# Reading an antibody interface with a YdaS family protein

The target is a YdaS family helix-turn-helix protein, possibly just one domain of it, and the binder is an antibody Fv.

Target sequence: MTLDDFLNSKSPKMSHAAFAELIDASQATVSRYLNGDRFPPPETIRKIVSATKGKVTADDLLVGFERAKKAKASESAA

Starting design: VH: QVQLVQSGAEVKETGESLNISCKVSGNSSTNFWVSWVRQMPGNGLEWMGRIHLGKGDINYRPSFQGHVTISADKSTSTAYLQWRSLKASDTAMYYCARTKGGSSDSYLLSRGLRIWGQGTMVTVSS VL: EIVMTQSPLTLPVTPGAPASISCRSSQSLLDSNDFDFLDWYLQKPGQSPQLLIYLAEIQASGVPDRFSGSGSGTDFTLKISRVEAEDVGVYYCMQSYSGTDFGQGTRLEIK

Co-folded model of the target and the binder:
Amino acid sequence: MTLDDFLNSKSPKMSHAAFAELIDASQATVSRYLNGDRFPPPETIRKIVSATKGKVTADDLLVGFERAKKAKASESAA
Amino acid sequence: QVQLVQSGAEVKETGESLNISCKVSGNSSTNFWVSWVRQMPGNGLEWMGRIHLGKGDINYRPSFQGHVTISADKSTSTAYLQWRSLKASDTAMYYCARTKGGSSDSYLLSRGLRIWGQGTMVTVSS
Amino acid sequence: EIVMTQSPLTLPVTPGAPASISCRSSQSLLDSNDFDFLDWYLQKPGQSPQLLIYLAEIQASGVPDRFSGSGSGTDFTLKISRVEAEDVGVYYCMQSYSGTDFGQGTRLEIK
């Protein structure tokens, strides 16, 4: 599943801040991953995979990143 | 950098009182728990209880309730472990350890023992 | 109270070899959001314990990549891919799902 899907699957929904604390990152950094502004480096990918027990894979992060960038490109084309 | 500095080693006799301390330095809040962990000579780790430094909420392992008192002074960021009357079986190393801290989502990180003090050796002779 | 059972209790390992430590809980440590409240700690000789792994699988900052955690529910494993001399000490699992309980410890020795 994408990282956004993982956060939304929690009850209550897990915030960017809460996930950032799990992986020892800033909230701003996690928000940038989800918005398509930055792709996580290899060491952070490993932490995300561990924190999600493999439900969010490196491939899922790539798919989510490309999807978020595409959504931004559609907004700009308007 | 967060550090937990414990009071020095104690040599006591049965029946004496004792108060040992754990000062948390290098932090910007009191929104965290401090746990006390006992290690009897040659034995493993045993969780005794914890206190929320800011709120003052206390949880004890039932076997320790009534035998020790856990307290804190949030103005000095110091947790305390106290005995009114020491027993020979209280001879042990005592560690304090704290959680990472957090906010409304702290249920995931409010229980792990992230940062540990150096330990306080307590020796009780009969 | 949750009983935490580690095996083996003593683990002699040749330097460079892998090591594996098992921890079993008497009750599930898995919450409704699929987080397992299981930590791993190392106490090196003469030192305070240090956190290695939290929430079963998340490596603590500063811990070498050769340490990994796995498992869910009642069965958990700590693995060291290549044991080094500095890894000598006692390894503890700890549950924090309901109250807090340590396992009895696994003493890792260089053989």
């Amino acid at each position: 599943m994408t990282l956004d899907d993982f956060l939304n699957s929690k009850s209550p929904k897990m915030s960017h801040a809460a996930f950032a604390e799990l992986i020892d990152a800033s909230q701003a950094t996690v928000s940038r991953y989800l918005n398509g502004d930055r792709f996580p480096p290899p060491e952070t990918i490993r932490k995300i995979v561990s924190a999600t027990k493999g439900k969010v894979t490196a491939d899922d992060l790539l798919v989510g990143f490309e999807r978020a960038k595409k959504a931004k490109a559609s907004e700009s084309a308007a | 950098q967060v550090q937990l500095v414990q009071s020095g080693a104690e040599v006591k006799e049965t029946g004496e009182s004792l108060n040992i301390s754990c000062k948390v330095s290098g932090n910007s809040s009191t929104n965290f728990w401090v746990s006390w962990v006992r290690q009897m000579p040659g034995n493993g780790l045993e969780w005794m209880g914890r206190i929320h430094l800011g709120k003052g909420d206390i949880n004890y392992r039932p076997s320790f309730q009534g035998h020790v008192t856990i307290s804190a002074d949030k103005s000095t960021s110091t947790a305390y472990l106290q005995w009114r009357s020491l027993k020979a079986s209280d001879t042990a190393m005592y560690y304090c350890a704290r959680t990472k801290g957090g906010s409304s989502d702290s249920y995931l990180l409010s229980r792990g023992l992230r940062i540990w003090g150096q330990g306080t050796m307590v020796t009780v002779s009969s | 109270e949750i009983v935490m059972t580690q095996s083996p209790l003593t683990l002699p390992v040749t330097p460079g070899a892998p090591a594996s430590i098992s921890c079993r809980s008497s009750q599930s440590l898995l919450d409704s959001n699929d987080f397992d409240f299981l930590d791993w700690y190392l106490q090196k000789p003469g030192q305070s314990p240090q956190l290695l792994i939290y929430l079963a699988e998340i490596q603590a900052s500063g811990v070498p990549d050769r340490f990994s955690g796995s498992g869910s529910g009642t069965d958990f494993t700590l693995k060291i891919s290549r044991v080094e001399a500095e890894d000598v000490g006692v390894y503890y699992c700890m549950q924090s799902y309901s109250g807090t309980d340590f396992g009895q410890g696994t003493r890792l020795e260089i053989k």

All structures and binding outcomes here are predictions, with no measured affinities behind them. Numbering runs sequentially along each chain and follows no antibody scheme.

The starting design sits over the target helix bearing E21 and L22. From CDR-H3, heavy L108 and L109 lie against target L22, with L109 also reaching E21. Heavy K100 hydrogen-bonds to the target E21 backbone and, like heavy R114, forms a salt bridge with target D24 in the adjoining loop.

In CDR-L1, light F35 nestles against target K10, M14 and L22, while light N33 hydrogen-bonds with target K10 and S11. Light D34 and D36 pair with target K55 and K53, respectively. Light Y54, a framework residue, hydrogen-bonds to the target L22 backbone. In CDR-L2, light I58 rests on target A51, and light S61 hydrogen-bonds to target D24.

## 1. Light S61→Y

Light S61→Y is predicted to weaken binding. The serine hydrogen-bonds to target D24, whereas tyrosine finds no lasting contact. Both carry a hydroxyl, but tyrosine's probably projects too far to meet the same carboxylate.

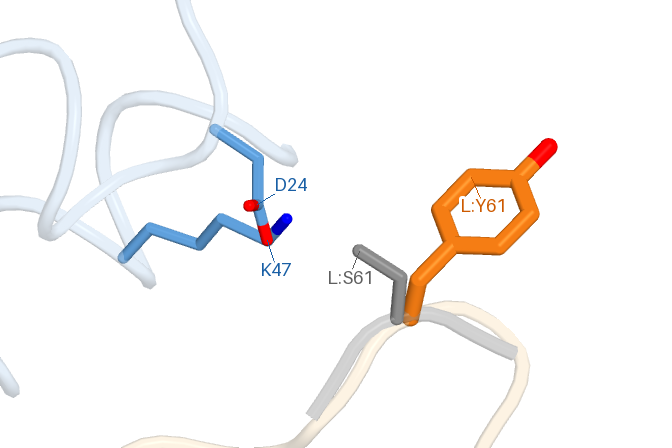
Light S61→Y beside target D24 and K47, with the old side chain gray, the new one orange and target residues blue. These views use one predicted model apiece and draw its polar contacts as dashes; some don't hold up in repeat predictions, and the text doesn't count them.

## 2. Light Y54→V

With light Y54→V, computed binding goes down sharply. The mutant cannot be placed reliably on the target, so its contacts are unknown. Valine is short and has no hydroxyl, which suggests that losing tyrosine's hydrogen bond to the target L22 backbone is part of the cost.

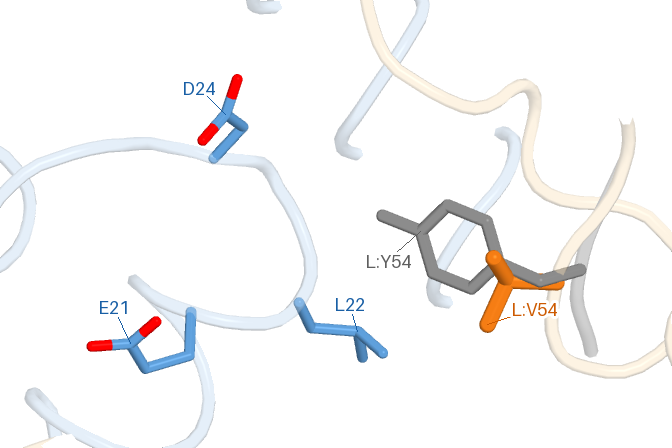
Light Y54→V near target E21, L22 and D24.

## 3. Heavy T99→S + light I58→M

The pair heavy T99→S + light I58→M comes out ahead in the prediction and becomes the best design so far. Heavy 99, in CDR-H3, has no steady hold on the target either way. At light 58, the longer, more flexible methionine covers target S50 as well as A51.

Meanwhile, target D24 loses its salt bridge with heavy K100 and its hydrogen bond with light S61. The wider coverage could outweigh those losses, but this mutant alone cannot separate the two changes.

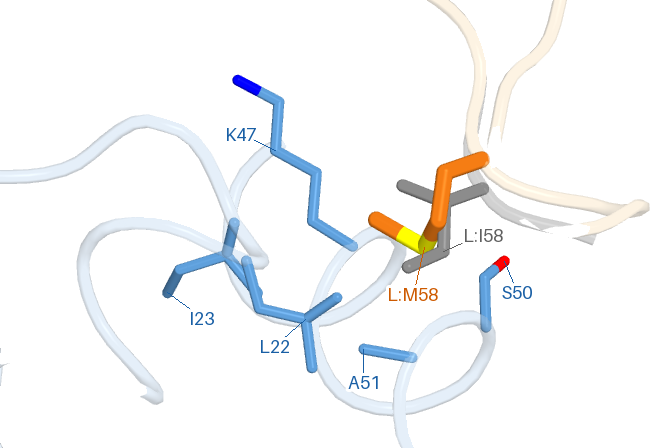
Light I58→M with target S50 and A51 and nearby L22, I23 and K47.

## 4. Light E57→Q

Light E57→Q is predicted to strengthen binding, and it is carried forward. In this CDR-L2 position, glutamate only grazes target S50 and K53. Glutamine lies against K53 and gains hydrogen bonding with S50 that involves the backbone of both residues.

An acid might seem the natural partner for a nearby lysine. However, a neutral amide can donate hydrogen bonds and is cheaper to remove from water, which may suit this spot better.

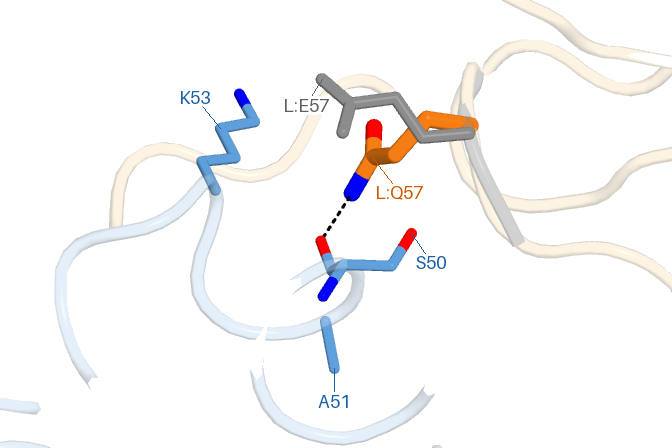
Light E57→Q next to target S50, A51 and K53.

## 5. Heavy F32→Y

Heavy F32→Y leaves computed binding about the same, so it is not kept. Neither ring at this CDR-H1 position engages the target, leaving the added hydroxyl without a partner there. A hydrogen bond from heavy S106 to target E21 disappears at no evident cost.

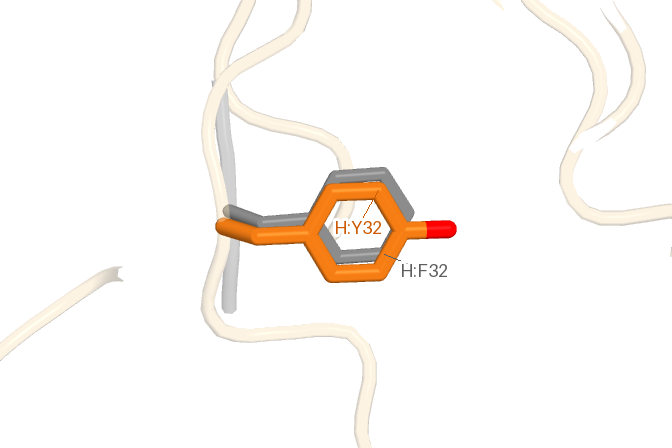
Heavy F32→Y, with no target residue close enough to be drawn.

## 6. Light Y54→L + L55→F

Light Y54→L + L55→F falls far behind in the prediction, and no trustworthy binding arrangement emerges. Leucine cannot supply tyrosine's hydrogen bond to the target L22 backbone. Next door, phenylalanine adds bulk where light L55 only brushes target L22. Mutant 2 makes the lost tyrosine a likely culprit, though crowding could contribute.

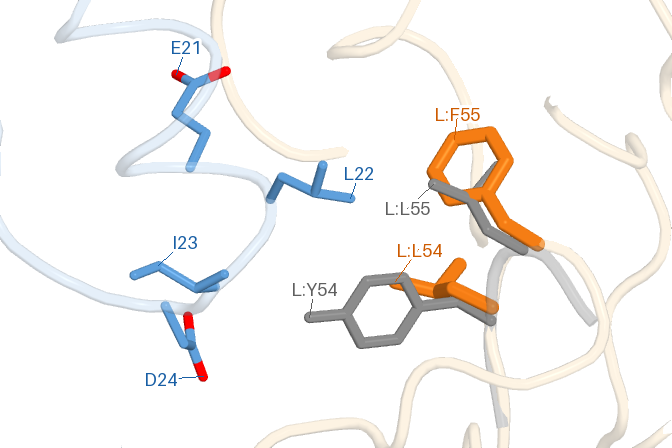
Light Y54→L + L55→F laid onto the earlier design's pose, near target E21, L22, I23 and D24.

## 7. Heavy L53→P + Y107→D

Computed binding goes up with heavy L53→P + Y107→D, and both changes enter the best design so far. Neither heavy 53, in CDR-H2, nor heavy 107, in CDR-H3, makes a steady target contact before or after.

The differences appear nearby. Heavy S103 and S104 now hydrogen-bond through their backbones to target E21, and S104 settles against target A17, while heavy S106 gives up its bond to E21. The changes may let CDR-H3 sit more snugly along the helix, but neither can be credited individually.

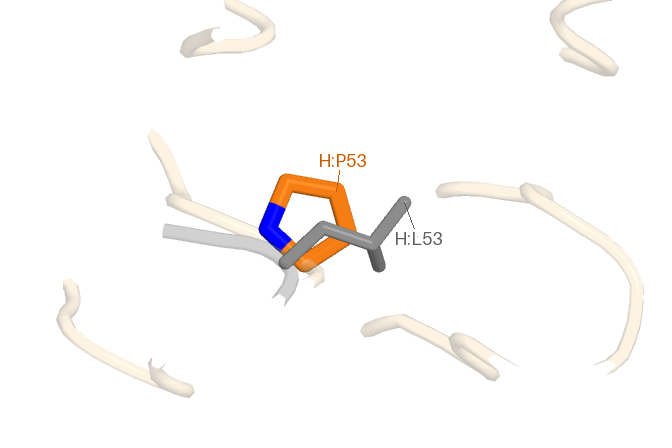
Heavy L53→P, with no target residue near enough to show.

## 8. Light N33→K + F35→K

Light N33→K + F35→K is predicted to weaken binding greatly. The model cannot settle on a placement for this mutant. Previously, light N33 hydrogen-bonds with target K10 and S11, and light F35 covers target K10, M14 and L22. The swap removes an aromatic surface and adds positive charge near target K10 and K53, so poorer packing and repulsion are both plausible.

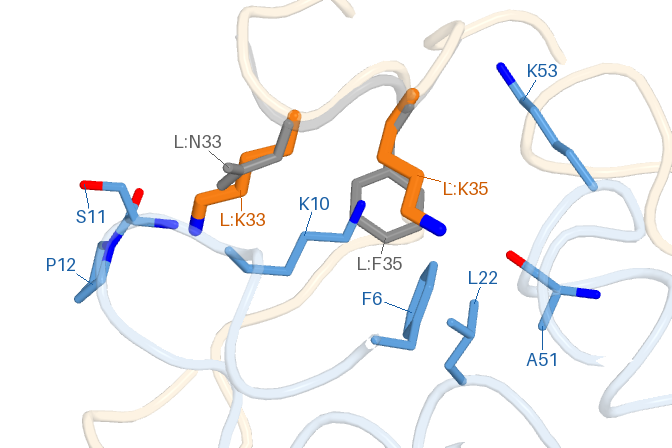
Light N33→K + F35→K laid onto the earlier design's pose, with target residues including F6, K10, S11, L22 and K53.

## 9. Heavy K100→P

Heavy K100→P comes out behind in the prediction. In the best design so far, this lysine lies along target E21 and has regained its salt bridge with target D24. Proline does neither, and heavy L109 also slips off target L22. Losing charge and reach probably matters, and proline's constrained backbone may disturb the loop too.

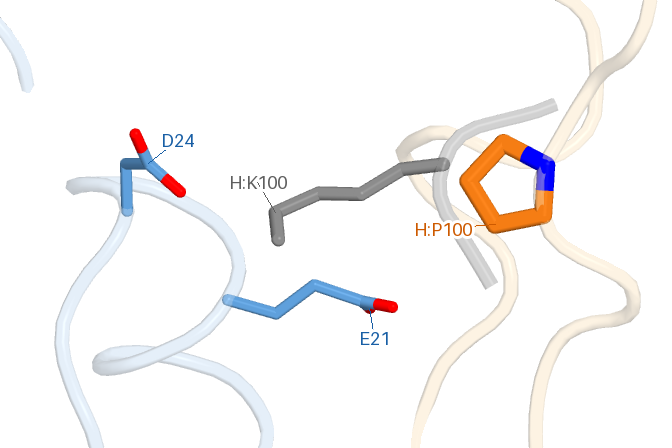
Heavy K100→P beside target E21 and D24.

## 10. Heavy S104→K + light Y54→V

For heavy S104→K + light Y54→V, computed binding goes down. The small serine fits against target A17 and A18 and hydrogen-bonds to target E21. Lysine keeps none of this despite the nearby acid, perhaps because it is too long. Valine loses the bond to the target L22 backbone.

Heavy R114 also releases target D24, and light M58 trades target S50 for L22. Since light Y54→V is unfavorable alone in mutant 2, the lysine's share is uncertain.

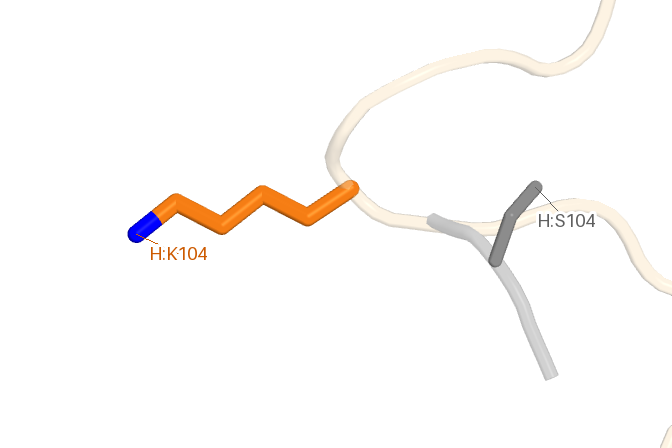
Heavy S104→K, with the old binder laid onto the new pose and no target residue close enough to be drawn.

## 11. Light Q57→Y

Light Q57→Y brings a large drop in predicted binding. Tyrosine still leans on target K53 but loses the hydrogen bonding with target S50, and heavy S104 loses a hydrogen bond to target E21. Touching the lysine is apparently not enough, and the rigid ring may prevent the close approach that glutamine allows.

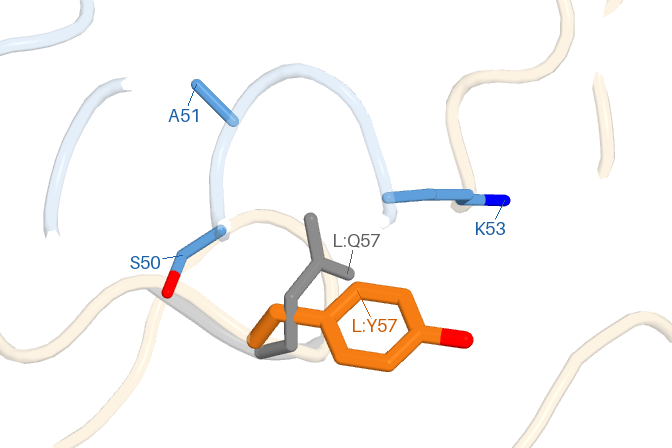
Light Q57→Y alongside target S50, A51 and K53.

## 12. Light M58→I

Light M58→I, a return to the starting residue, is predicted to weaken binding. Isoleucine keeps target A51 but no longer reaches target S50. This isolates one change from mutant 3 and supports a benefit from methionine itself, probably through its longer, unbranched side chain.

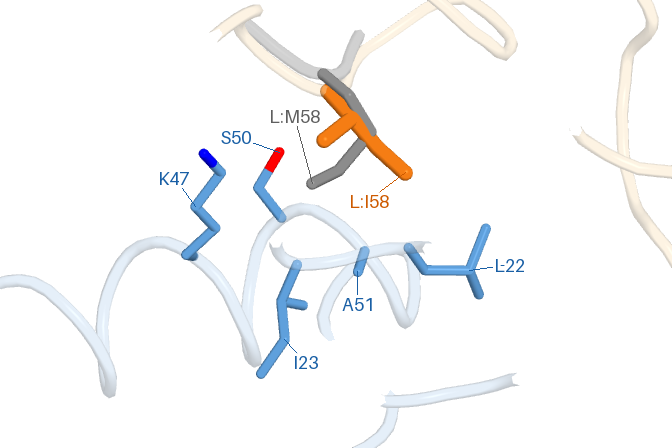
Light M58→I with target S50 and A51 and nearby L22, I23 and K47.

## 13. Light F35→I

With light F35→I, the design comes out far behind in the prediction. Isoleucine retains none of the ring's contacts with target K10, M14 and L22. The heavy chain loosens too, as S103 and S104 lose hydrogen bonds to target E21 and L109 leaves target L22. Hydrophobicity alone seems insufficient here, and the broad ring may help seat the whole Fv.

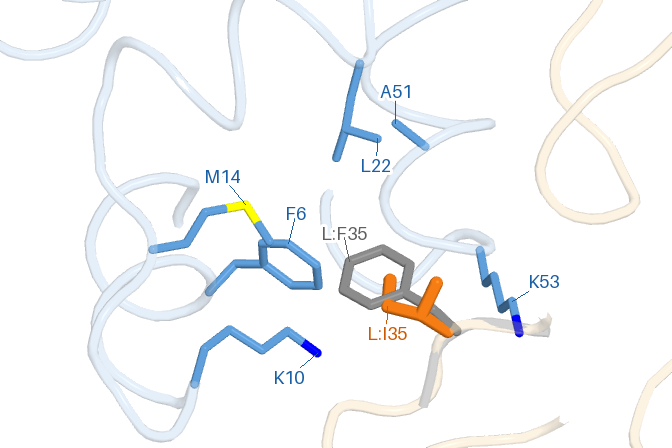
Light F35→I among target F6, K10, M14, L22, A51 and K53.

## 14. Heavy R114→H + light Y54→M

Heavy R114→H + light Y54→M lowers computed binding. Histidine, shorter and mostly neutral, loses arginine's salt bridge with target D24. Methionine merely skims target L22, without tyrosine's hydrogen bond.

Heavy K100 gains a bond to the target E21 backbone, and light M58 meets target L22 as light F35 leaves it. Each change removes a polar contact, so either could account for the decline.

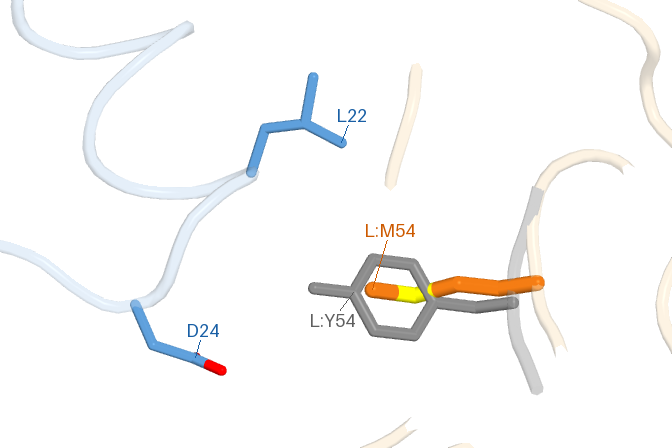
Light Y54→M near target L22 and D24.

## 15. Heavy S103→D + light Q57→Y

Heavy S103→D + light Q57→Y is predicted to weaken binding. Aspartate preserves the hydrogen bond to target E21, which uses the binder's backbone. Tyrosine again stays against target K53 and loses target S50, while light D34 gains a salt bridge with K53.

The drop is smaller than with light Q57→Y alone. Aspartate may compensate in part, although its own contacts do not explain how.

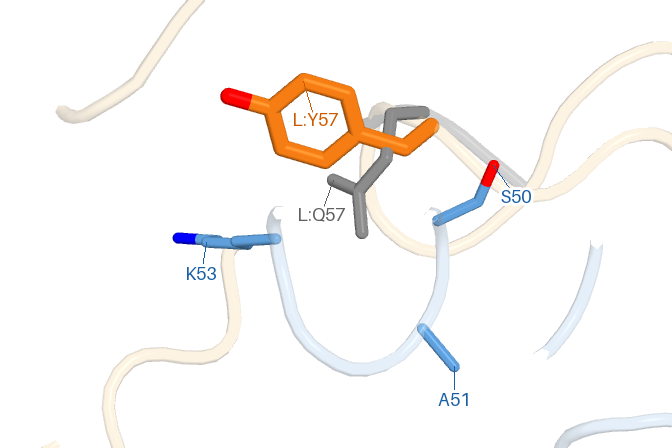
Light Q57→Y with target S50, A51 and K53.

## 16. Heavy L108→H + light S61→I

Computed binding falls with heavy L108→H + light S61→I. The more polar histidine abandons leucine's contact with target L22. Heavy S103 and S104 lose their backbone bonds to target E21, and S104 leaves target A17.

Isoleucine presses against target D24, which light S61 now only grazes, and light Y54 gains a hydrogen bond to D24. These additions seem not to offset a loosened CDR-H3, though the changes are not tested separately.

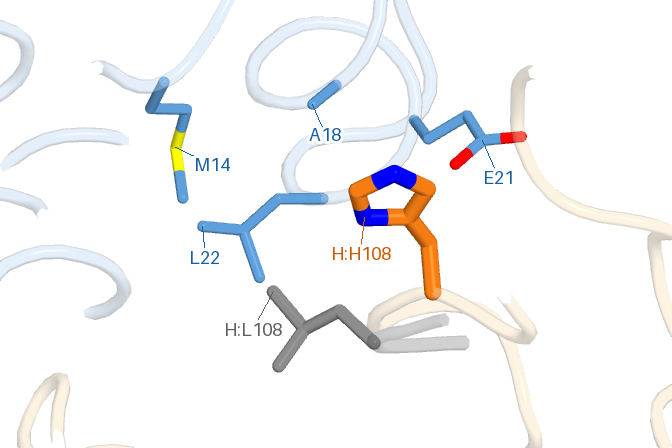
Heavy L108→H beside target M14, A18, E21 and L22.

## 17. Heavy K100→L + light Q57→Y

Heavy K100→L + light Q57→Y is predicted to weaken binding severely. Leucine loses lysine's contacts with target E21 and D24, while tyrosine keeps target K53 but not S50. Light Q57→Y causes a large drop by itself, so leucine's contribution is unclear, although the lost contacts echo those seen with proline.

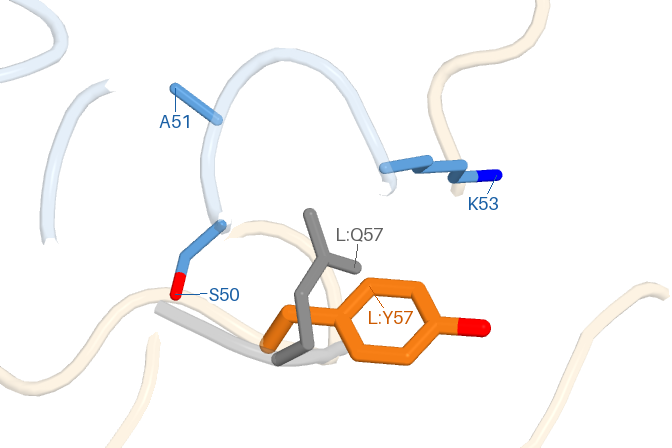
Light Q57→Y near target S50, A51 and K53.

## The final design

Mutant 7 is the best overall, with a confidently modelled interface and much stronger predicted binding than the start. It carries heavy L53→P + T99→S + Y107→D and light E57→Q + I58→M.

Final design: VH: QVQLVQSGAEVKETGESLNISCKVSGNSSTNFWVSWVRQMPGNGLEWMGRIHPGKGDINYRPSFQGHVTISADKSTSTAYLQWRSLKASDTAMYYCARSKGGSSDSDLLSRGLRIWGQGTMVTVSS VL: EIVMTQSPLTLPVTPGAPASISCRSSQSLLDSNDFDFLDWYLQKPGQSPQLLIYLAQMQASGVPDRFSGSGSGTDFTLKISRVEAEDVGVYYCMQSYSGTDFGQGTRLEIK

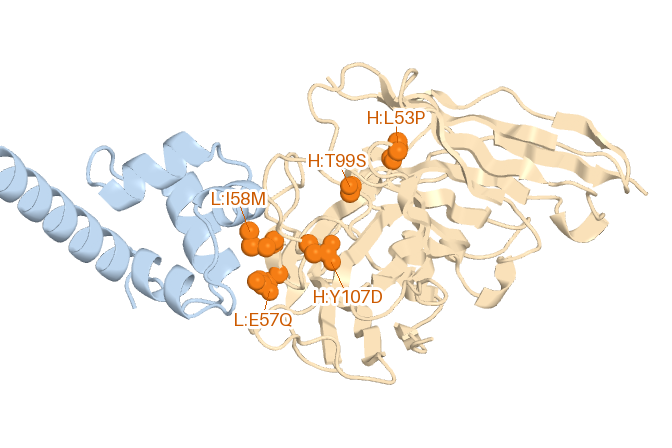
The whole final complex, with the target pale blue, the binder pale orange and side chains that differ from the start as orange spheres.

## What this target wants from a binder

The predictions favor nonpolar cover around target L22, with polar contacts at its edges. The clearest preferences are phenylalanine at light 35, spanning target K10, M14 and L22, and tyrosine at light 54, reaching the L22 backbone. Leucines at heavy 108 and 109 complete that cover. At target S50 and A51, the predictions favor glutamine at light 57 for hydrogen bonding and methionine at light 58 for reach.

Along target A17, A18 and E21, the favored design lays a serine-rich stretch of CDR-H3, helped apparently by changes outside the contact surface. Heavy K100 and R114 meet target D24, while light D34 and D36 meet target K55 and K53. Of these charged residues, only K100 is tested alone.

The predictions argue against aliphatic replacements for light F35 or Y54, tyrosine at light 57 or 61, and proline at heavy 100. More tentatively, they discourage lysines in CDR-L1 facing the target's own lysines. Charge matching alone is an unreliable guide, since neutral glutamine at light 57 is favored over glutamate even beside target K53.